User: A phenylalanine on one of the target's helices lies in the middle of this site, near a strand with an open edge. The target is a nucleotidyltransferase family protein from Alistipes, possibly just one domain of it, paired with a 64-residue minibinder.

Target: MTRDEKIYFSLLRIGLGTESPGEILPELAKLQWGELYRLAVRQGTGALIWDALRQLHAMEYLPLSLRVQWAYNVKQIEDRYRKQEKVLAGLSKFYASHSISLMLLKGYGLSFCYPCPEHRECGDIDIWLFGRQREADELLCREWGIRIDEDKHHHTVFLIDGIMVENHY

Starting binder: DDERLERLARRDPDGRLVFLDIDLSEEELEAAVDRARERGFVIVAAGEPTDEALDRVERLLERR

A model of the two together, with the target as the first chain:
């Protein structure tokens, strides 16, 4: 593992809140910042590493153009999280109006384990409707006009406002 | 246990239920439950849904 990779994981632990920020500062001046950013984006941890850099008061080490680019990436991550939250609220209300309970699985729910949930990049929304998946999909298709993709095993897939939802059975 | 999960769901019919597929310490679970409730979510299980795990979550939910 390279020096920069060791620093990346230390920053990740700081952003996750599992490591104190006080140990890494002497090495920050030597980082290849562009490579660090590309790694964080590729791994889906850009906002978490950003949080670590803020805690370390290390933003001044970033070239201005990179700092602006990184801040924009964090905003996009936050905006996606809020959109997922809005989609879930709408689905929950819709299902409840038909007496269908919604269970949130995996990814999105894990954000609540993070110090800053909106900084956890989430993929698809995974739900389970206590065995009422077929009924719920038919209602959603009929009342919202949403196409249901049934080509998968163990779940159907649909899209709301650019957010992919996997309805498990 | 689907029946027990459904009973928990009926206690908060407007809540968005959450199942966490990881083991959490008592402190980690409590923090997650609090963060979820702030955003309108109700964590009902974490890790394997054993009776003991469900008891932990139910106690945390009833503290409010």
């Amino acid at each position: 593992m390279t020096r920069d990779e060791k620093i990346y994981f230390s920053l990740l632990r700081i952003g996750l809140g599992t490591e104190s920020p006080g140990e890494i500062l002497p090495e920050l001046a030597k980082l290849q910042w562009g490579e660090l950013y590309r790694l964080a984006v590729r791994q889906g941890t850009g906002a978490l590493i950003w949080d670590a850099l803020r805690q370390l008061h290390a933003m001044e080490y970033l070239p201005l153009s990179l700092r602006v680019q990184w801040a924009y990436n964090v905003k996009q991550i936050e905006d996606r999280y809020r959109k997922q939250e809005k989609v879930l609220a709408g689905l929950s209300k819709f299902y409840a109006s038909h007496s269908i309970s919604l269970m949130l699985l995996k990814g999105y729910g894990l954000s609540f384990c993070y110090p800053c949930p909106e900084h956890r990049e989430c993929g698809d929304i995974d739900i389970w409707l206590f065995g009422r998946q077929r009924e719920a999909d038919e209602l959603l298709c009929r009342e919202w006009g949403i196409r249901i993709d049934e080509d998968k095993h163990h779940h159907t897939v649909f899209l709301i406002d650019g957010i992919m939802v996997e309805n498990h059975y | 246990d689907d029946e027990r999960l459904e009973r928990l769901a009926r206690r908060d019919p407007d809540g968005r239920l959450v199942f966490l597929d990881i083991d959490l310490s008592e402190e980690e679970l409590e923090a997650a439950v609090d963060r979820a409730r702030e955003r309108g979510f109700v964590i009902v299980a974490a890790g394997e849904p054993t009776d003991e795990a469900l008891d932990r979550v139910e106690r945390l939910l009833e503290r409010r």

How do they fit together?

Advisor: The structures are computed, and every gain, loss or tie is likewise an estimate rather than a measurement. That phenylalanine, target F112, is surrounded by binder A32, R35, A36 and F41. The binder's first strand, L17 to F19, pairs with target L102 to L104, and the following loop covers target L110 and C113. Throughout, residues numbered above 64 are the target's and the rest are the binder's. Each design modifies the baseline, meaning the best design so far.

User: What happens with E6D and R16D?

Advisor: The modelled interaction gets weaker. E6 only grazed target F130, while loop residue R16 lay against L88, A89 and S92. The variant cannot be placed reliably. A short, charged aspartate may suit that largely nonpolar patch poorly, but either swap could be responsible.

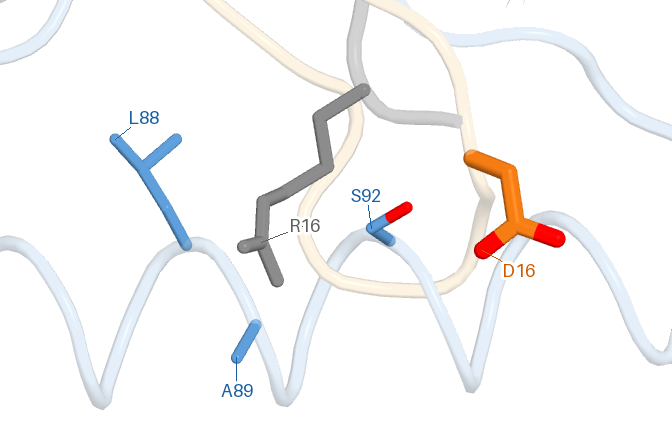
R16D near target L88, A89 and S92, with the old side chain gray, the new one orange and target residues blue. Dashes in these pictures mark polar contacts in a single prediction; some don't hold up in repeat predictions, and the text doesn't count them.

User: And R16I alone?

Advisor: This gives a stronger modelled interaction and becomes the baseline. Isoleucine keeps L88 and S92 but gives up A89. Elsewhere, L17 loses its backbone hydrogen bond to L102, and R39 leaves P117. The lost contacts don't explain a gain; perhaps a compact, branched hydrocarbon suits the patch better than flexible, charged arginine.

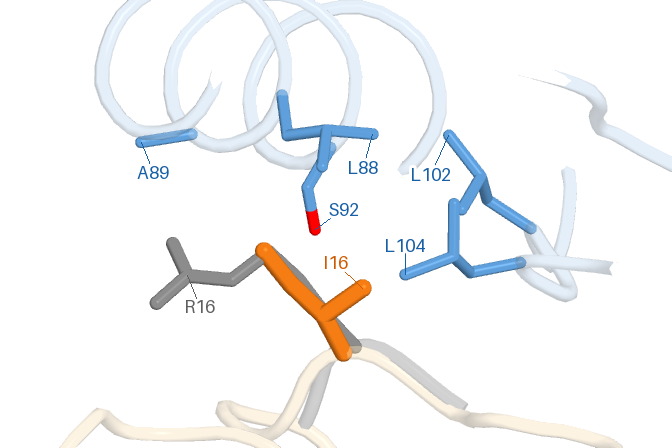
R16I beside target L88, A89 and S92.

User: What about I16M with I43L?

Advisor: The modelled interaction becomes much weaker. I16 rested on L88 and S92, and loop residue I43 just brushed F112. Both swaps preserve hydrophobicity, so shape may matter, but with no dependable pose the cause stays open.

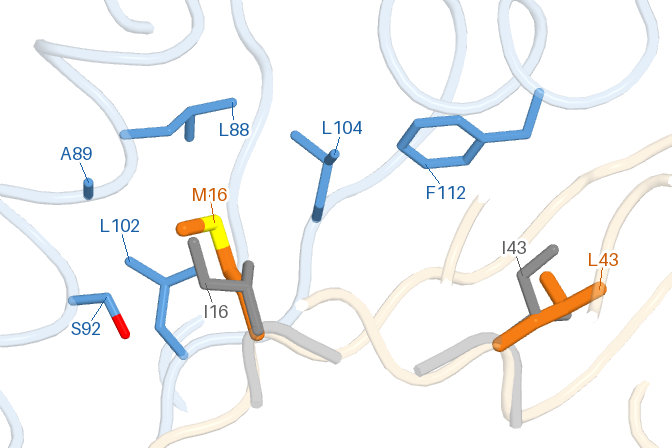
I16M and I43L with target L88, S92 and F112.

User: How does L20A fare?

Advisor: It leaves the modelled interaction far weaker. From the loop after the strand, L20 covered target G109 and L110. The alanine variant finds no convincing placement, presumably because a methyl group cannot fill the leucine's space.

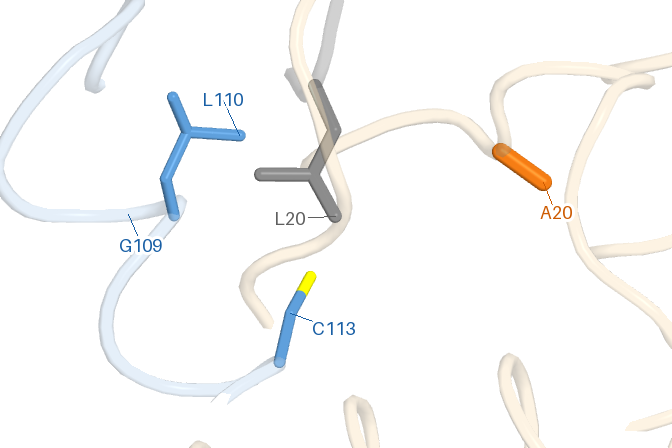
L20A near target G109, L110 and C113.

User: What do L17F and L54F do?

Advisor: The modelled interaction strengthens, and both enter the baseline. F17 retains M103, F130 and the backbone bond to L104, adds S101 and restores the bond to L102. On the third helix, L54 had no lasting contact, whereas F54 reaches M103, L105 and W128.

Binder E58 also meets W128 and F130, and R39 regains P117, although E6 loses F130, F19 loses L105 and V44 loses M103. Larger rings plausibly cover this hydrophobic face better, but neither swap can take sole credit.

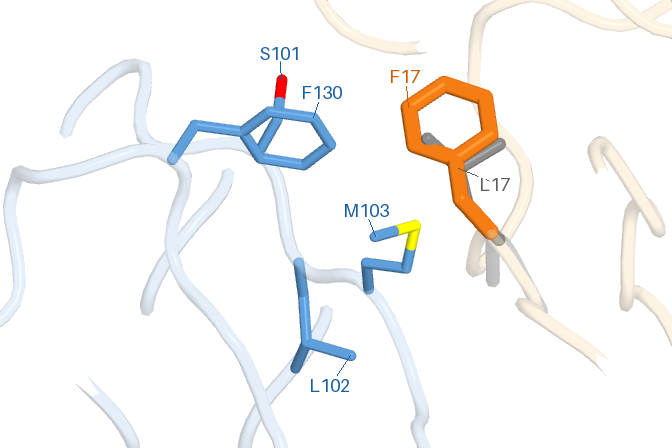
L17F among target S101, L102, M103 and F130.

User: And V18F with A36S?

Advisor: A much weaker modelled interaction results, with no trustworthy pose. Strand residue V18 sat against L104, and A36, on the second helix, against F112. A bulky ring could crowd the first spot, or a hydroxyl could be unwelcome at the second.

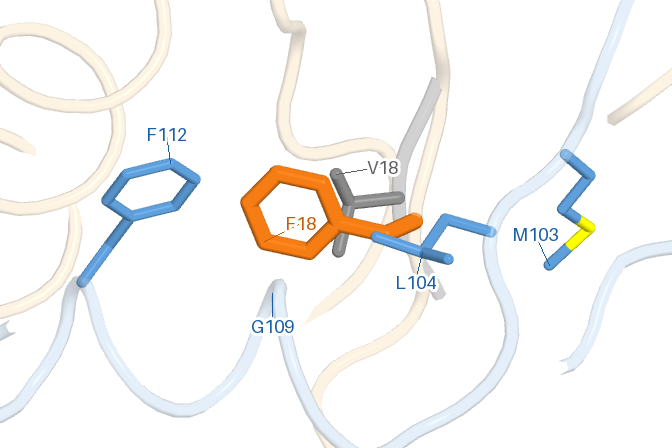
V18F near target M103, L104, G109 and F112.

User: What comes of R35K?

Advisor: The modelled interaction weakens. On the second helix, R35 lay along F112 and Y114 and hydrogen-bonded to both backbones. Lysine bonds to the backbones of Y114 and P115 instead, touching F112 and P117. Contacts also shift elsewhere, with L5 gaining W128 and F130 and F54 losing M103. Since the charge is unchanged, arginine's broad, forked hydrogen-bonding tip probably matters.

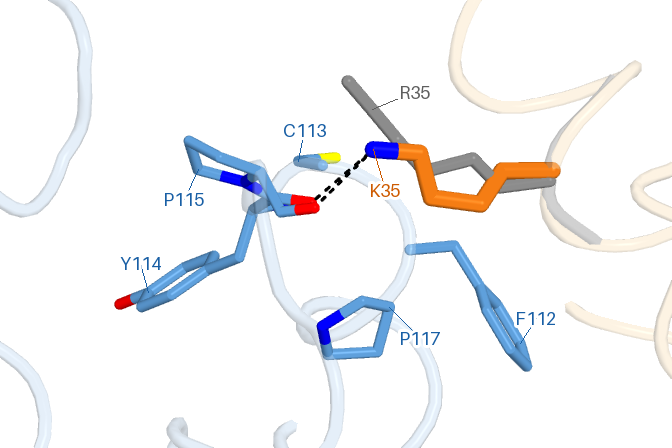
R35K beside target F112, Y114, P115 and P117.

User: How about D1M and R37A?

Advisor: Here the modelled interaction gets stronger, making this the baseline. Neither the N-terminal position nor position 37 on the second helix consistently touches the target, before or after. Elsewhere, L5 gains W128 and F130 and V18 gains G109, while I16 loses L88, F17 loses S101 and F54 loses M103. The effect seems indirect, and the contacts don't settle its cause.

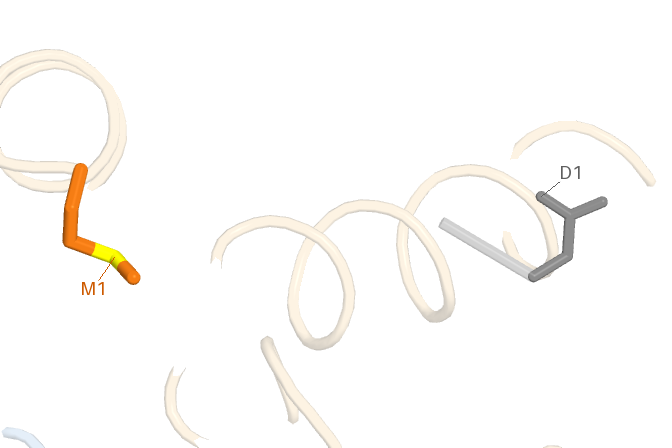
D1M, with no target residue close enough to be drawn.

User: What follows from R35M and F41S?

Advisor: The modelled interaction is far weaker, and the binder's placement becomes uncertain. Methionine cannot donate R35's hydrogen bonds to the target backbone. Serine removes the loop ring that nestled among L88, L104, Y108 and F112. Either loss might be enough.

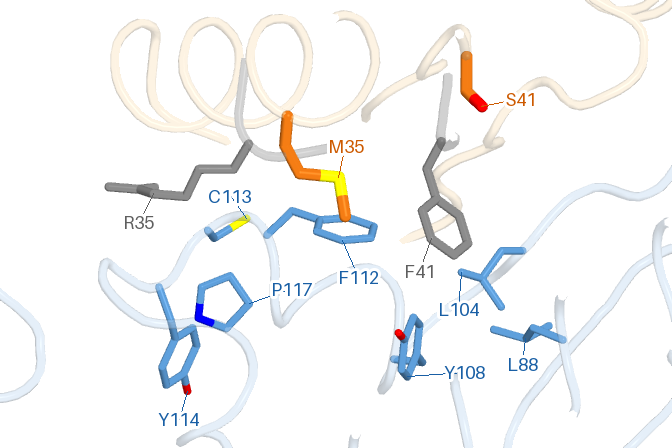
R35M and F41S with target L88, L104, Y108, F112 and Y114.

User: And I22E with A32V?

Advisor: Together they weaken the modelled interaction greatly. Loop position 22 still meets L110, and helix position 32 still meets F112 and C113, but V18 loses G109 and L20 loses C113. A carboxylate against leucine may be costly, or valine's extra bulk may nudge the binder away.

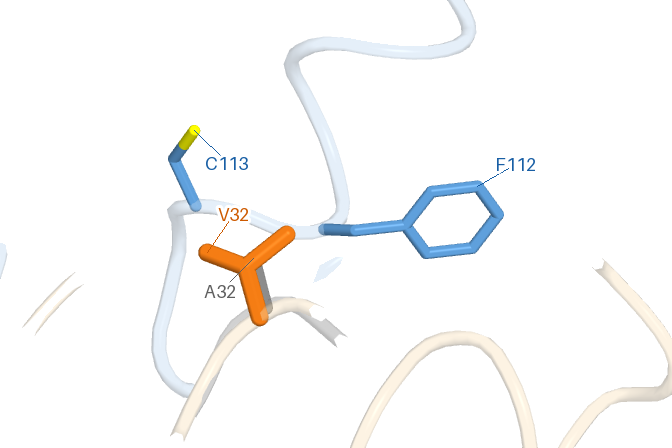
A32V beside target F112 and C113.

User: What about F17L and D21Q?

Advisor: The modelled interaction is essentially unchanged, so the baseline stays. L17 makes the same contacts as F17, with the L102 and L104 backbones and with M103 and F130. Loop residue D21 skimmed K106 and L110, whereas glutamine rests on K106 and hydrogen-bonds to its backbone. Binder A9 gains a bond to S101 and I16 regains L88, while V18 loses G109. Position 17 appears to accept either side chain, unless the swaps offset each other.

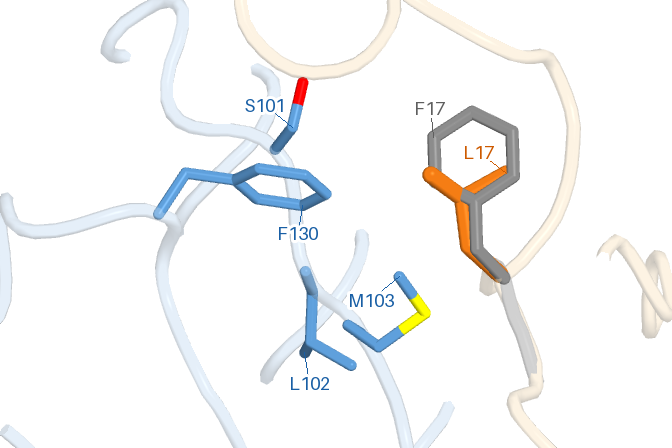
F17L among target S101, L102, M103 and F130.

User: How do F19H and R35F turn out?

Advisor: The modelled interaction ends up much weaker, without a reliable pose. F19 covered M103 and L105 while its backbone paired with L104, and histidine is more polar for that setting. Phenylalanine at 35 cannot supply arginine's hydrogen bonds. Both could contribute.

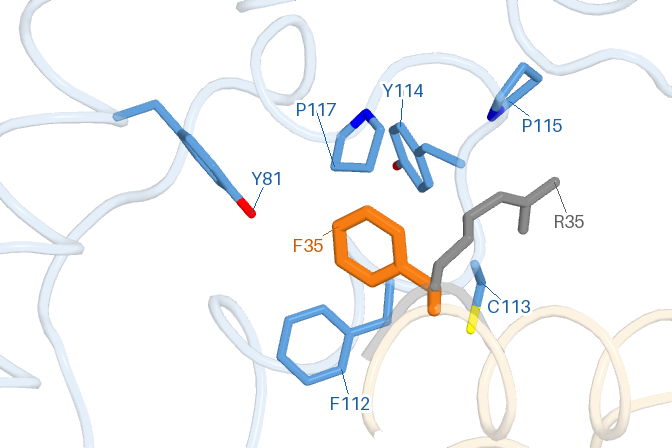
R35F near target F112, Y114 and P117.

User: And D21F with R35G?

Advisor: These make the modelled interaction far weaker. F21 reaches L105 instead of skimming K106 and L110, but G35 holds none of arginine's contacts with F112, Y114 and P117. A32 also loses F112, V18 loses G109 and L20 loses C113. Removing the arginine is a likely cause, particularly as glycine tends to loosen helices, though the swaps aren't separated.

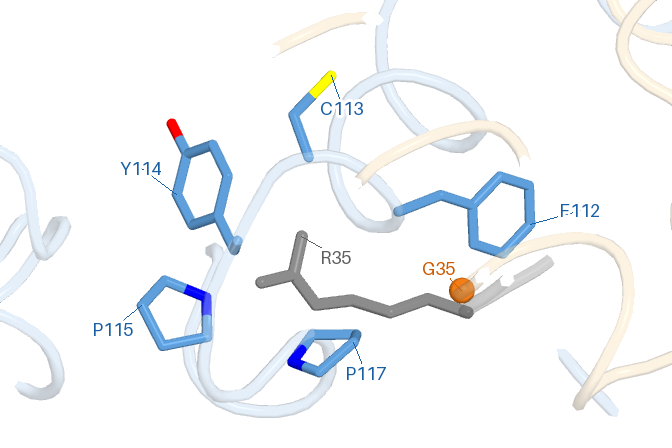
R35G near target F112, Y114 and P117.

User: What does I22D do?

Advisor: It sharply weakens the modelled interaction. Aspartate still touches L110, as isoleucine did, so the likely explanation is chemical: a carboxylate gives up favorable contact with water and gets little back from leucine.

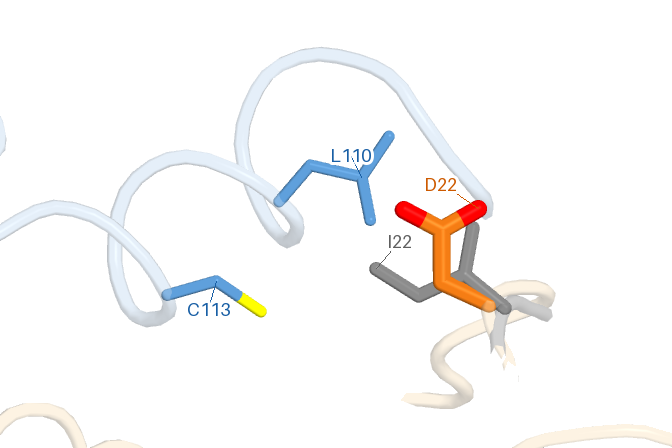
I22D beside target L110 and C113.

User: And D21T with I22R?

Advisor: The modelled interaction comes out weaker. Like aspartate, T21 only skims K106 and L110. R22 trades isoleucine's firm contact with L110 for glancing ones with L110, C113 and Y114, and A32 loses C113. This fits a nonpolar preference at 22, although T21 may contribute.

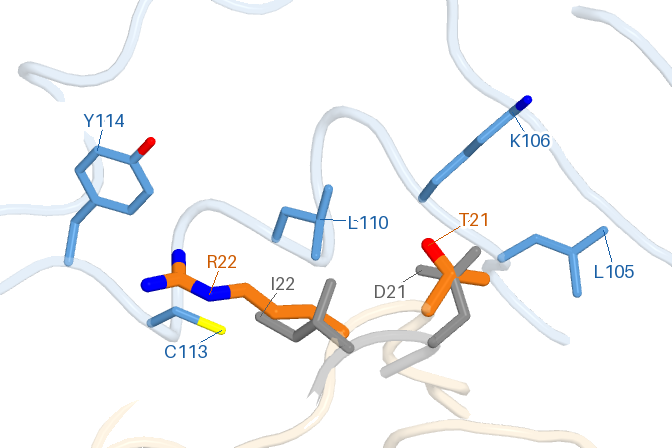
I22R and D21T with target K106, L110, C113 and Y114.

User: What happens with L20A and L24Y?

Advisor: The modelled interaction is much weaker, and no credible pose emerges. L20 lay against L110 and C113, and L24, in the same loop, against C113. L20A was already very costly alone, so this says little about tyrosine at 24.

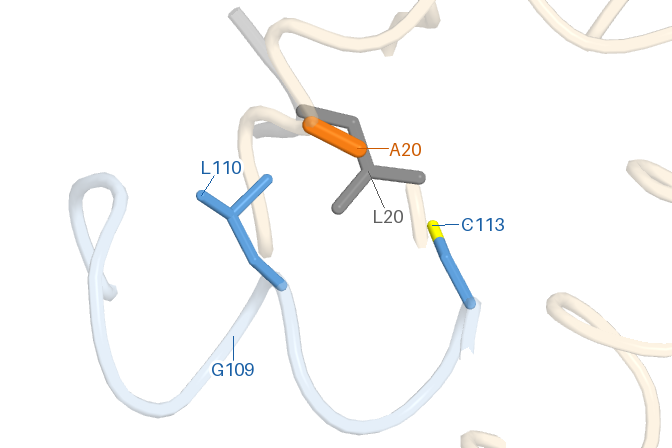
L20A near target G109, L110 and C113.

User: How about A36I?

Advisor: That swap weakens the modelled interaction substantially. Isoleucine touches F112 as alanine did, but V18 loses G109, and both L20 and L24 lose C113. The larger side chain probably acts as a wedge, lifting neighboring residues off the target.

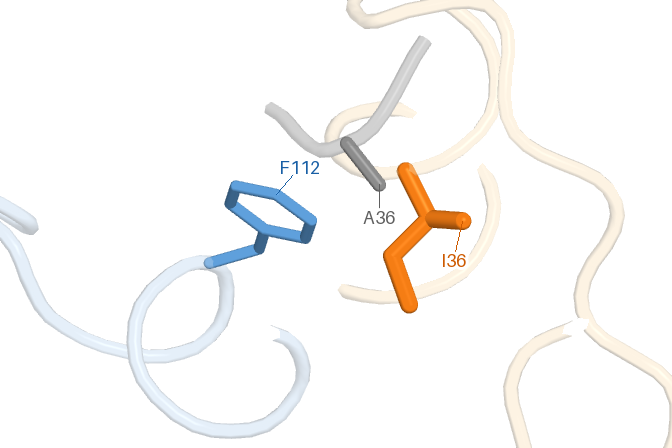
A36I against target F112.

User: And F19M with L24R?

Advisor: The modelled interaction gets far weaker. M19 keeps M103 and the backbone bond to L104 but loses L105. R24 still meets C113, while L20 no longer does. Losing the ring's coverage or adding charge beside this nonpolar patch could each explain it.

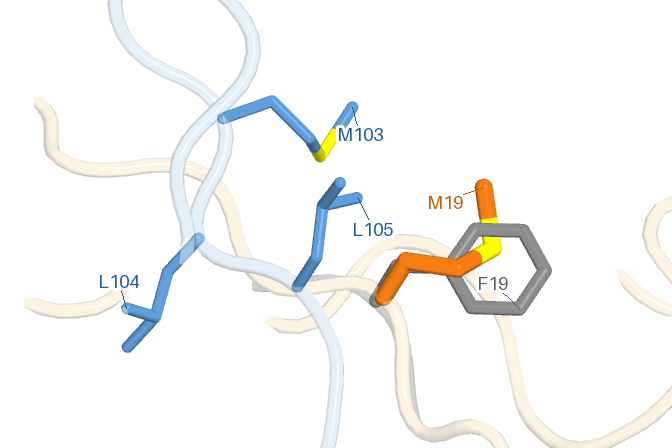
F19M beside target M103, L104 and L105.

User: Which design is best overall, and what does this target want?

Advisor: The best carries D1M, R16I, L17F, R37A and L54F. Its modelled interaction is far stronger than the starting binder's, and its interface is confidently predicted.

Final binder: MDERLERLARRDPDGIFVFLDIDLSEEELEAAVDRAAERGFVIVAAGEPTDEAFDRVERLLERR

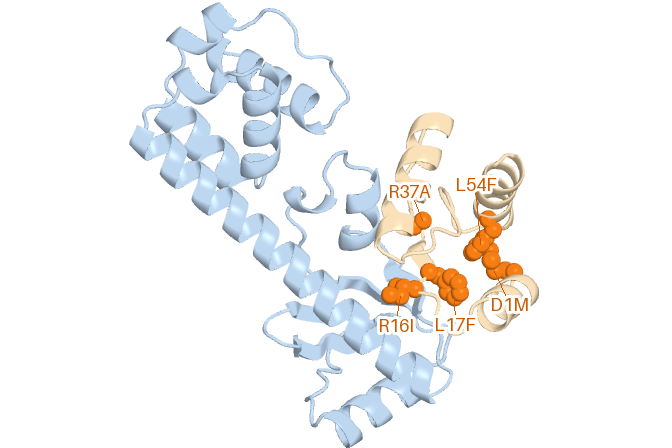
The final complex, with the target pale blue, the binder pale orange and side chains that differ from the start as orange spheres.

The predictions favor a binder strand at 17 to 19 paired with target L102 and L104, carrying phenylalanine or leucine at 17, valine at 18 and phenylalanine at 19. Beside it, isoleucine suits 16, and L5 covers target W128 and F130. The loop does best with hydrophobic L20, I22 and L24 over target L110 and C113.

Around target F112, they favor small alanines at 32 and 36, the ring of F41, and arginine at 35 to hydrogen-bond with the target backbone, while R39 forms a salt bridge with target E118. Single swaps give the clearest warnings: avoid shrinking L20, putting an acid at 22, adding bulk at 36 or trading R35 even for lysine. The preferences at 17 to 19, 24, 32 and 41 are less certain, because those positions changed only alongside others.